The surface covered by this nanobody lay on a TetR/AcrR family transcriptional regulator from Dermacoccaceae, where helices met loops and the C-terminal tail. It combined a hydrophobic patch with charged helical side chains and stretches of exposed backbone.

Target sequence: MRHARQYLAAGTSAAVPDVGVVLVTERTEKGELDSARARLLEAARDAFADKGFFGTTTRDISAAAGMSPAAVYVHHRSKEAMLYEISLTGHRDILQRIRAVPTKDPALALREMVRQFVLSHAEGHTTARVVNYELGALSAEHRAEIDGLRHEIQASFRDLIAAGARAGVFGCDDIGMTANAIMGMGIDVARWYHDPSAGSGRRGGSWSPGQVAEHHARMALHMVSAH

Starting nanobody: QVQLVESGGGLVQAGGSLRLSCAASGSLKDFLFVGWYRQAPGKQRELVAAINRRGRLNYADSVKGRFTLSRDNAKNTVYLQMNSLKPEDTAVYYCNVIDDPVYWGQGTQVTVSS

Backbone model:
């Protein structure tokens, strides 16, 4: 089944009406600006993930994106604004994925919630390193907003485990610490999944994101079945 | 790779009993959760009874005291003894194991006439 969502840019320019001359020009200019903005964000994400926020200069970002240093500021207010946009998008994506789990049954829901959480961190490990390990570089205002999203993500795991415990499905001693442990293991996938020394790229093969996600979901079910 | 085969469903009068069986092609003792779900027409599937790897039993409130789940590891079979059946117990009953991945049986119909 599994395929990345096919992202198809809306619009084909194969049949542009006469009125569309201005619209085509306007869309083409917007498309070029959006593409440049996206390339800068991607370059920033990769640089932040590689050498950290404070270790990255705007010149590093512009060079990686194939642009002049001055062009960065056409598209983004600051280096911190790029980090904030990456962080906001990443946290919103994770929250949407775990909230979309289609069942209320505690065991099935926890399994799928962990699977989606870990899949995000393996498939998107570059972004996941930035959104989890560069929080200290955000401004106070941006950090407070991101902390709110992180609280919602944590609450989704905690509340589900609590519901399962109330229903007698789960048996674990400390729901909050158990939720944190499950999330901590999942977040750490972003650190090691791309690192050959960690075993994921070992001789003769590596684990797919799906294999990692399935195994972590199984581990989480063990943790909530302590008794 | 695990196949689950349910049996024992049927039509029964209210107050009667049925015993459902679920035979697995693999070892049941290794699964984290083994149990029974049911789905009535127009309703969401719900947990009926489950046993975890450590032997902890869990029953839905609506069936406590009437239904008993048991497991025979030598036969790789889980049973659901259903007593004092009510019309609201009418549903398709599914055997389930939760592990890596989740496995479902094809279901067995239970119909309780009033």
């Amino acid at each position: 089944m599994r395929h990345a969502r096919q992202y198809l840019a809306a619009g084909t320019s194969a049949a542009v009406p006469d009125v569309g001359v201005v619209l085509v020009t306007e869309r083409t200019e917007k498309g070029e600006l959006d593409s440049a903005r996206a390339r800068l964000l991607e370059a920033a994400r990769d640089a932040f993930a590689d050498k950290g926020f404070f270790g990255t200069t705007t010149r590093d970002i512009s060079a990686a994106a194939g642009m002049s240093p001055a062009a960065v500021y056409v598209h983004h207010r600051s280096k911190e604004a790029m980090l904030y946009e990456i962080s906001l998008t990443g946290h919103r994506d994770i929250l949407q994925r775990i909230r979309a789990v289609p069942t209320k049954d505690p065991a099935l829901a926890l399994r799928e919630m962990v699977r989606q959480f870990v899949l995000s961190h393996a498939e998107g490990h570059t972004t996941a390193r930035v959104v989890n390990y560069e929080l200290g570089a955000l401004s106070a205002e941006h950090r407070a907003e991101i902390d709110g999203l992180r609280h919602e993500i944590q609450a989704s795991f905690r509340d589900l485990i609590a519901a399962g415990a109330r229903a007698g499905v789960f048996g674990c001693d400390d729901i909050g610490m158990t939720a944190n442990a499950i999330m901590g293991m999942g977040i750490d996938v972003a650190r090691w999944y791309h690192d050959p020394s960690a075993g994921s790229g070992r001789r003769g093969g590596s684990w797919s994101p799906g294999q990692v996600a399935e195994h972590h979901a199984r581990m989480a079910l063990h943790m909530v079945s302590a008794h | 790779q695990v196949q689950l085969v349910e049996s024992g469903g049927g039509l029964v009068q209210a107050g009667g009993s049925l015993r459902l069986s679920c035979a697995a092609s693999g070892s049941l003792k290794d699964f984290l959760f083994v149990g029974w779900y049911r789905q009535a027409p127009g309703k969401q599937r719900e947990l009926v009874a489950a046993i975890n790897r450590r032997g902890r039993l869990n029953y839905a409130d609506s069936v406590k005291g009437r239904f008993t789940l048991s497991r025979d590891n030598a036969k790789n079979t889980v049973y659901l003894q259903m007593n004092s059946l009510k019309p609201e117990d009418t549903a398709v009953y599914y055997c389930n194991v939760i592990d890596d991945p989740v496995y479902w049986g094809q279901g067995t119909q239970v119909t309780v006439s009033s």

All structures and binding effects described here were computed, and none was measured. Residues are numbered sequentially along each chain, not by an antibody scheme. Each step altered the best nanobody so far, called the template, and was compared with it.

The first step made the substitution R54Q in CDR2, where the arginine had rested against A226 and H227 of the target's tail and hydrogen-bonded to the A226 backbone. Predicted affinity decreased, and the starting design remained the template. The variant could not be placed reliably on the target. Glutamine may have offered the tail less surface than the broad, flat end of arginine.

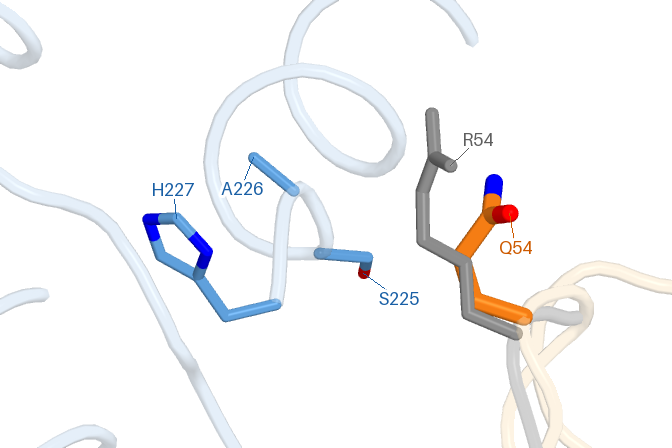
R54Q beside target S225, A226 and H227, with the old side chain in gray, the new one in orange and target residues in blue. Here and below, any dashes link polar atoms that lie close in one sampled model; the description keeps to bonds found in a majority of the models.

R53I replaced the neighbouring arginine, which had leaned on target H222. This increased predicted affinity, and the variant became the template. The isoleucine only grazed H222 and S225, while the binder's R54 moved its hydrogen bond from the backbone of A226 to that of S225. Such light contact explained little, though removing a positive charge from the vicinity of target R218 may have helped.

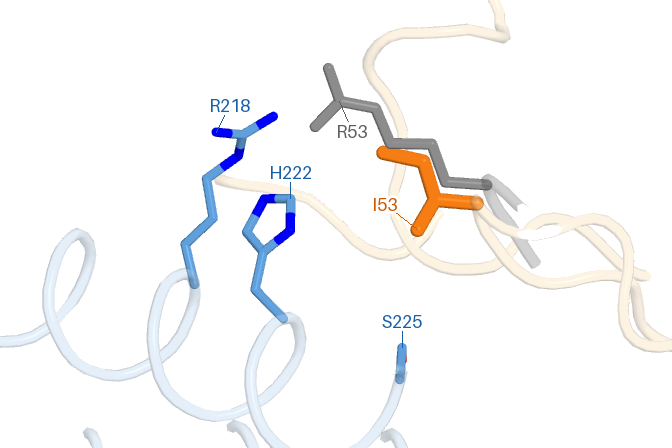
R53I with target R218, H222 and S225.

In CDR3, D99G removed an aspartate that had formed a salt bridge with target R218 and bonded through its backbone to target R111. Predicted affinity rose, and the substitution was kept. Glycine made neither interaction and merely brushed R111, but the binder's R56 gained a hydrogen bond to the backbone of target F170, and its D100 no longer pressed against target E214. A more flexible loop that eased this meeting of two acids may have been worth more than the salt bridge.

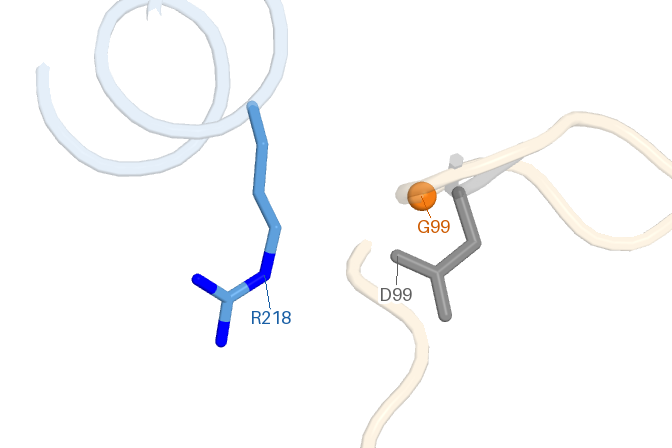
D99G with target R218.

D100G came next, at an aspartate that now lay against target R218 and was still near the negative charge of E214. The result was an increase in predicted affinity and a new template. The backbone of G100 hydrogen-bonded to target R111. Elsewhere, the binder's D30 backbone bonded to R218, P101 met E214, and R56 exchanged its bond to F170 for one to H227. The loop had probably found a better seat against R111, perhaps helped by the loss of charge repulsion.

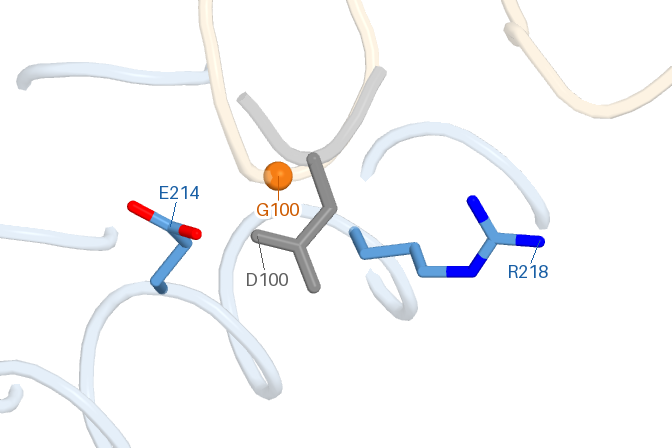
D100G with target E214 and R218.

N52R lengthened a CDR2 residue whose asparagine had hydrogen-bonded to the backbone of target H227. Predicted affinity decreased sharply, so the template stood. The arginine bonded to the backbones of target G168, V169 and H227 and touched F170 and S225. However, the binder's R56 lost its bonds to G168 and H227, and R54 lost its contact with H227. The large newcomer seemed to have made its contacts at the expense of neighbours that were already well placed.

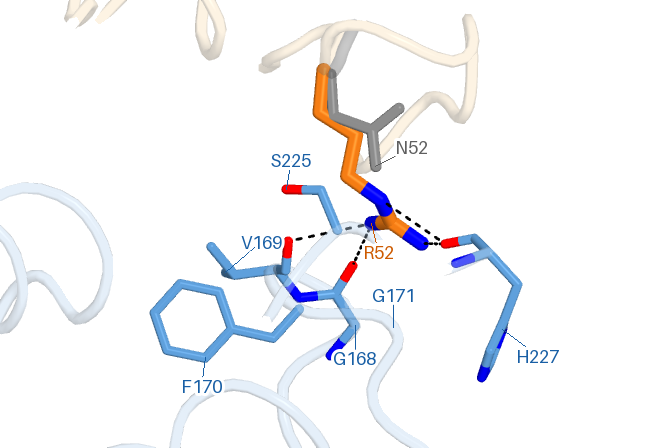
N52R among target G168, V169, F170, G171, S225 and H227.

One step combined L32V in CDR1 with P101R in CDR3. The leucine had contacted target R218, L221 and H222, and the proline had touched E214. Together the substitutions increased predicted affinity, and both were carried forward. Valine kept L221 and H222 but gave up R218, R101 added a salt bridge to E214, and the binder's I53 settled onto H222. Pairing the target's acid with a base was a plausible source of the gain, although neither substitution was tested alone.

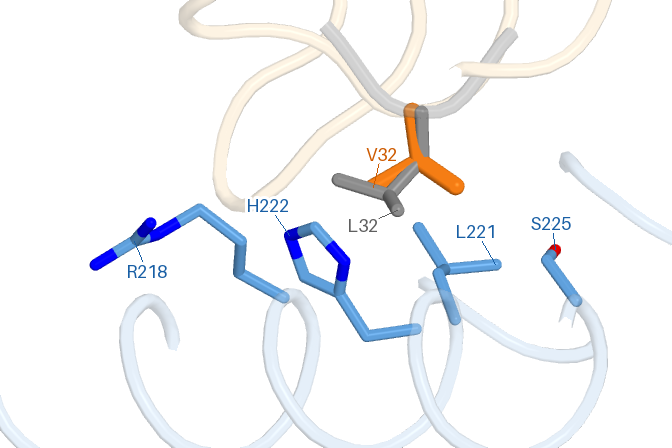
L32V with target R218, L221, H222 and S225.

R56D reversed the charge of a CDR2 residue that had linked two parts of the target, bonding to the G168 backbone and to H227. A large decrease in predicted affinity followed, and the variant was set aside. Aspartate found no lasting partner, and the nanobody shifted, losing the contacts of its N52 and R54 with H227 and of its Y37 with target D105. A short carboxylate cannot donate hydrogen bonds to backbone carbonyls, which probably accounted for the loss of the link.

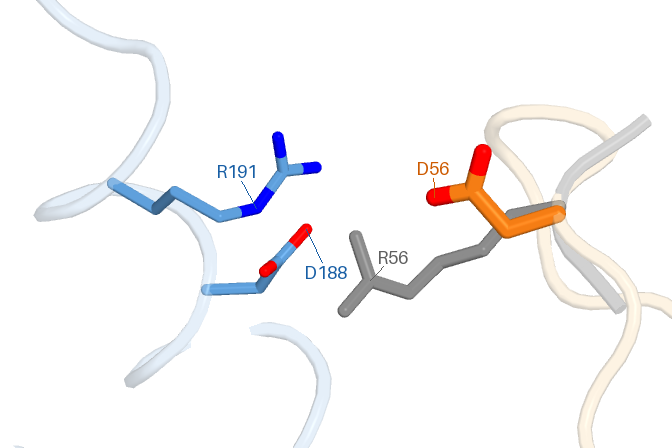
R56D with target D188 and R191, the old binder superimposed on the new pose.

Nearby, N58E replaced an asparagine that had rested on G168 and V169 of the target loop. Predicted affinity fell steeply, leaving the template in place. No dependable binding geometry emerged, so the cause was uncertain, but a negative charge would be expected to sit poorly beside the loop's carbonyl oxygens.

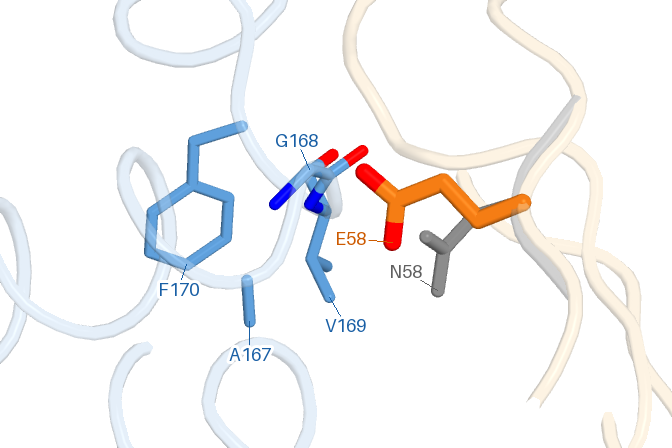
N58E near target A167, G168, V169 and F170, the variant superimposed on the template's pose.

R54H changed the arginine that by now bonded to the backbones of target S225 and A226 and lay along A226 and H227. Predicted affinity was essentially unchanged, and arginine was retained. Histidine preserved the bond to S225 and the contact with H227. A flat hydrogen-bond donor thus appeared sufficient here, though the comparison with glutamine was imperfect because that had been tried on an earlier template.

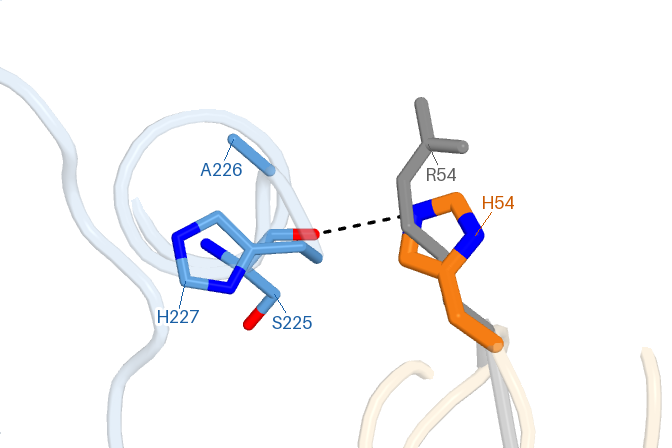
R54H with target S225, A226 and H227.

N58P and R101K were made together, altering the asparagine on target G168 and V169 and the arginine paired with E214. The pair left predicted affinity about level and was not adopted. Proline touched the same two residues, and lysine maintained the salt bridge. The binder's R56 traded its bond to the G168 backbone for one to the H227 backbone, and R54 lost its bond to S225. Each replacement apparently did its predecessor's job, although opposing effects could have cancelled.

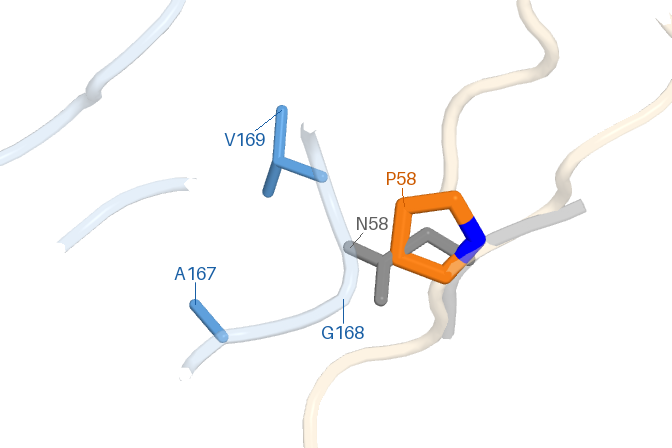
N58P with target A167, G168 and V169.

N58R placed a long, basic side chain at the same contact with target G168 and V169. There was no appreciable change in predicted affinity, and the template stayed. Arginine touched V169 and reached the backbone of A167 with a hydrogen bond, while the binder's F33 lost L221 and its R54 lost A226. Those losses may have offset the new bond.

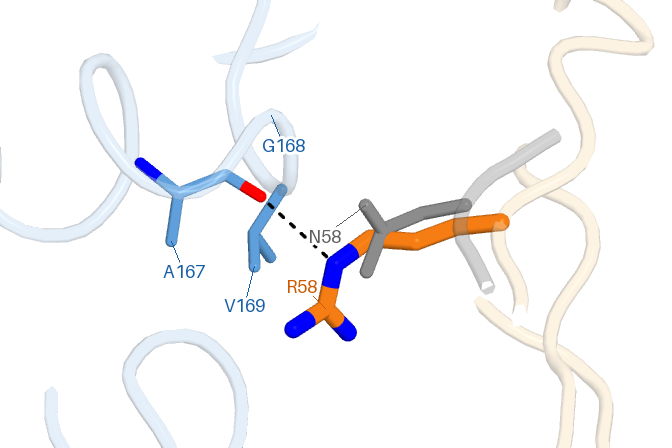
N58R with target A167, G168 and V169.

V32G removed the CDR1 side chain that had covered target L221 and H222. Predicted affinity decreased greatly, and valine was kept. The modelling gave no trustworthy complex. Since both leucine and valine had occupied this spot, glycine probably left a hydrophobic contact unfilled, and it may also have loosened the loop.

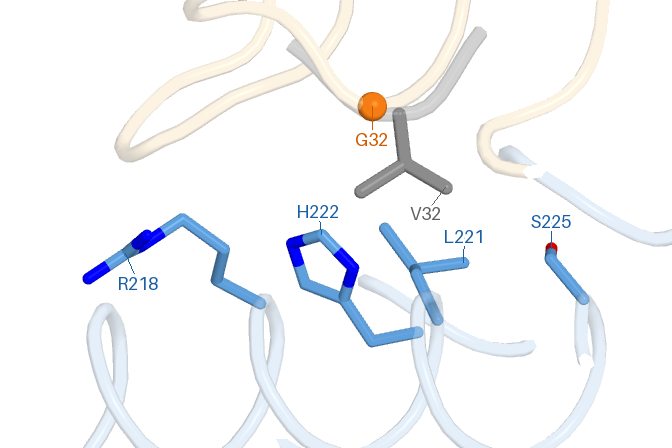
V32G near target R218, L221, H222 and S225, the variant superimposed on the template's pose.

N52R was then repeated on the template containing V32 and R101, again replacing the asparagine bonded to the backbone of target H227. Once more predicted affinity dropped sharply and the substitution was rejected. This time the binding mode was uncertain. The same result in two backgrounds suggested that arginine was too large to share this space with its CDR2 neighbours.

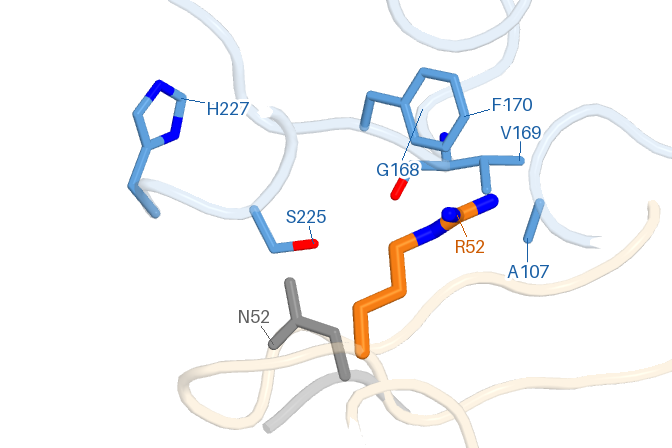
N52R near target A107, G168, V169, F170, S225 and H227, the variant superimposed on the template's pose.

R56K exchanged one base for another at the link between target G168 and H227. Predicted affinity held steady, and the template kept its arginine. Lysine still lay against H227 and bonded to the loop backbone at F170. Set beside the aspartate variant, this implied that reach and a positively charged donor mattered more than the particular backbone partner.

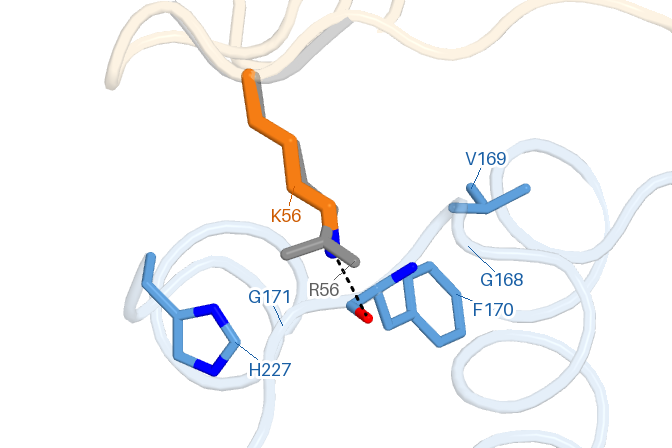
R56K with target G168, V169, F170, G171 and H227.

N58K put lysine in place of the asparagine resting on target G168 and V169. Predicted affinity neither increased nor decreased appreciably, and asparagine stayed. Lysine gave up those contacts for a hydrogen bond to the A167 backbone. Because two long, basic residues had been tolerated here, the penalty for glutamate more likely arose from its charge than from its size.

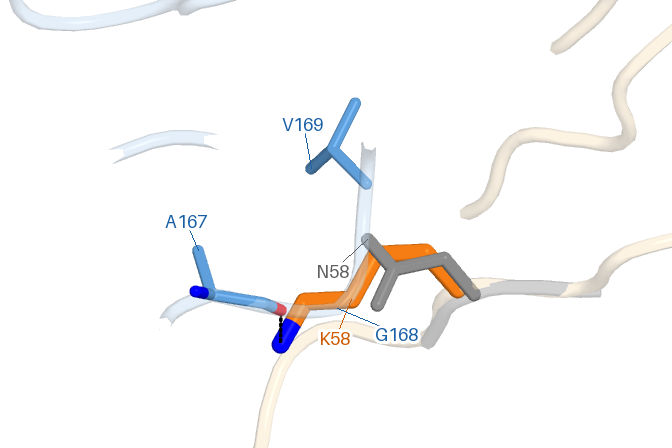
N58K with target A167, G168 and V169.

F33A in CDR1 was combined with the reversion I53R. The phenylalanine had contacted target A107, V169, F170 and L221, and the isoleucine had touched H222. The decrease in predicted affinity was large, and neither substitution was kept. No convincing arrangement of the two proteins was found. Losing a ring that joined three segments of the target was probably costly, but arginine at position 53 had already fared worse than isoleucine, so the effect could not be assigned to F33A alone.

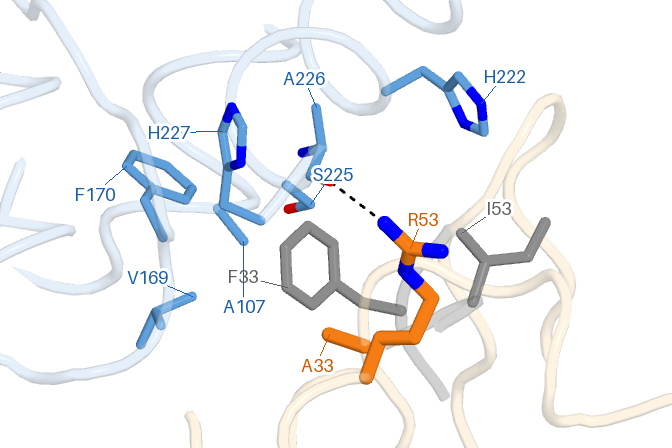
F33A and I53R with target A107, V169, F170, H222, S225, A226 and H227.

G100E returned an acid to CDR3, where the glycine backbone had bonded to target R111. Predicted affinity remained much the same, and glycine was retained. Glutamate kept that bond, lay against target E214, H215 and R218, and hydrogen-bonded to H215. These contacts may have compensated for its closeness to the like charge of E214. Charge alone therefore seemed not to explain the poorer showing of aspartate, which had also lacked the bond to R111.

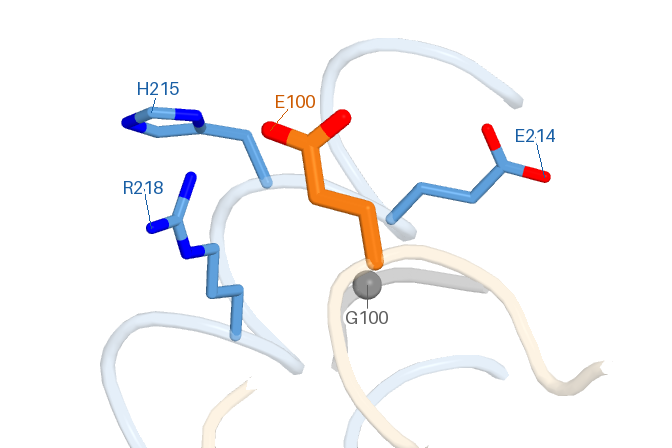
G100E with target E214, H215 and R218.

The best design overall was the template formed at the sixth step, carrying L32V, R53I, D99G, D100G and P101R. Its predicted affinity was far greater than that of the starting nanobody, and its interface was modelled with confidence.

Final nanobody: QVQLVESGGGLVQAGGSLRLSCAASGSLKDFVFVGWYRQAPGKQRELVAAINIRGRLNYADSVKGRFTLSRDNAKNTVYLQMNSLKPEDTAVYYCNVIGGRVYWGQGTQVTVSS

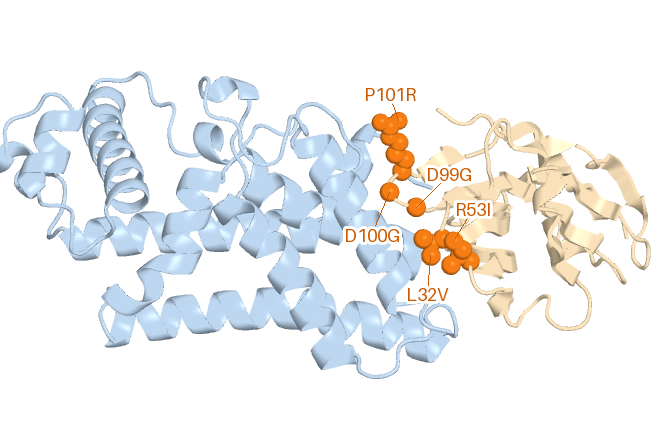
The whole final complex, with the target in pale blue, the binder in pale orange and the side chains that differ from the start as orange spheres.

The predictions favored a binder that covered the target's hydrophobic patch, with an aliphatic residue at position 32 against L221 and H222, isoleucine over arginine at 53, and probably a large aromatic ring at 33. The binder's Y37, I98, V102 and W104 surrounded target L108, although they were never varied. In CDR3, the preferred arrangement had glycine at 99, a residue at 100 whose backbone could bond to target R111, and apparently arginine or lysine at 101 opposite E214.

Along the target's loop and tail, the predictions favored hydrogen-bond donors of suitable size: a compact asparagine at binder position 52, arginine or histidine at 54, and a long base at 56, with more freedom at 58. They disfavored acids at 56 and 58, aspartate at 99 and 100, glutamine at 54, glycine at 32, and arginine at 52, even where that arginine made more hydrogen bonds than the residue it replaced.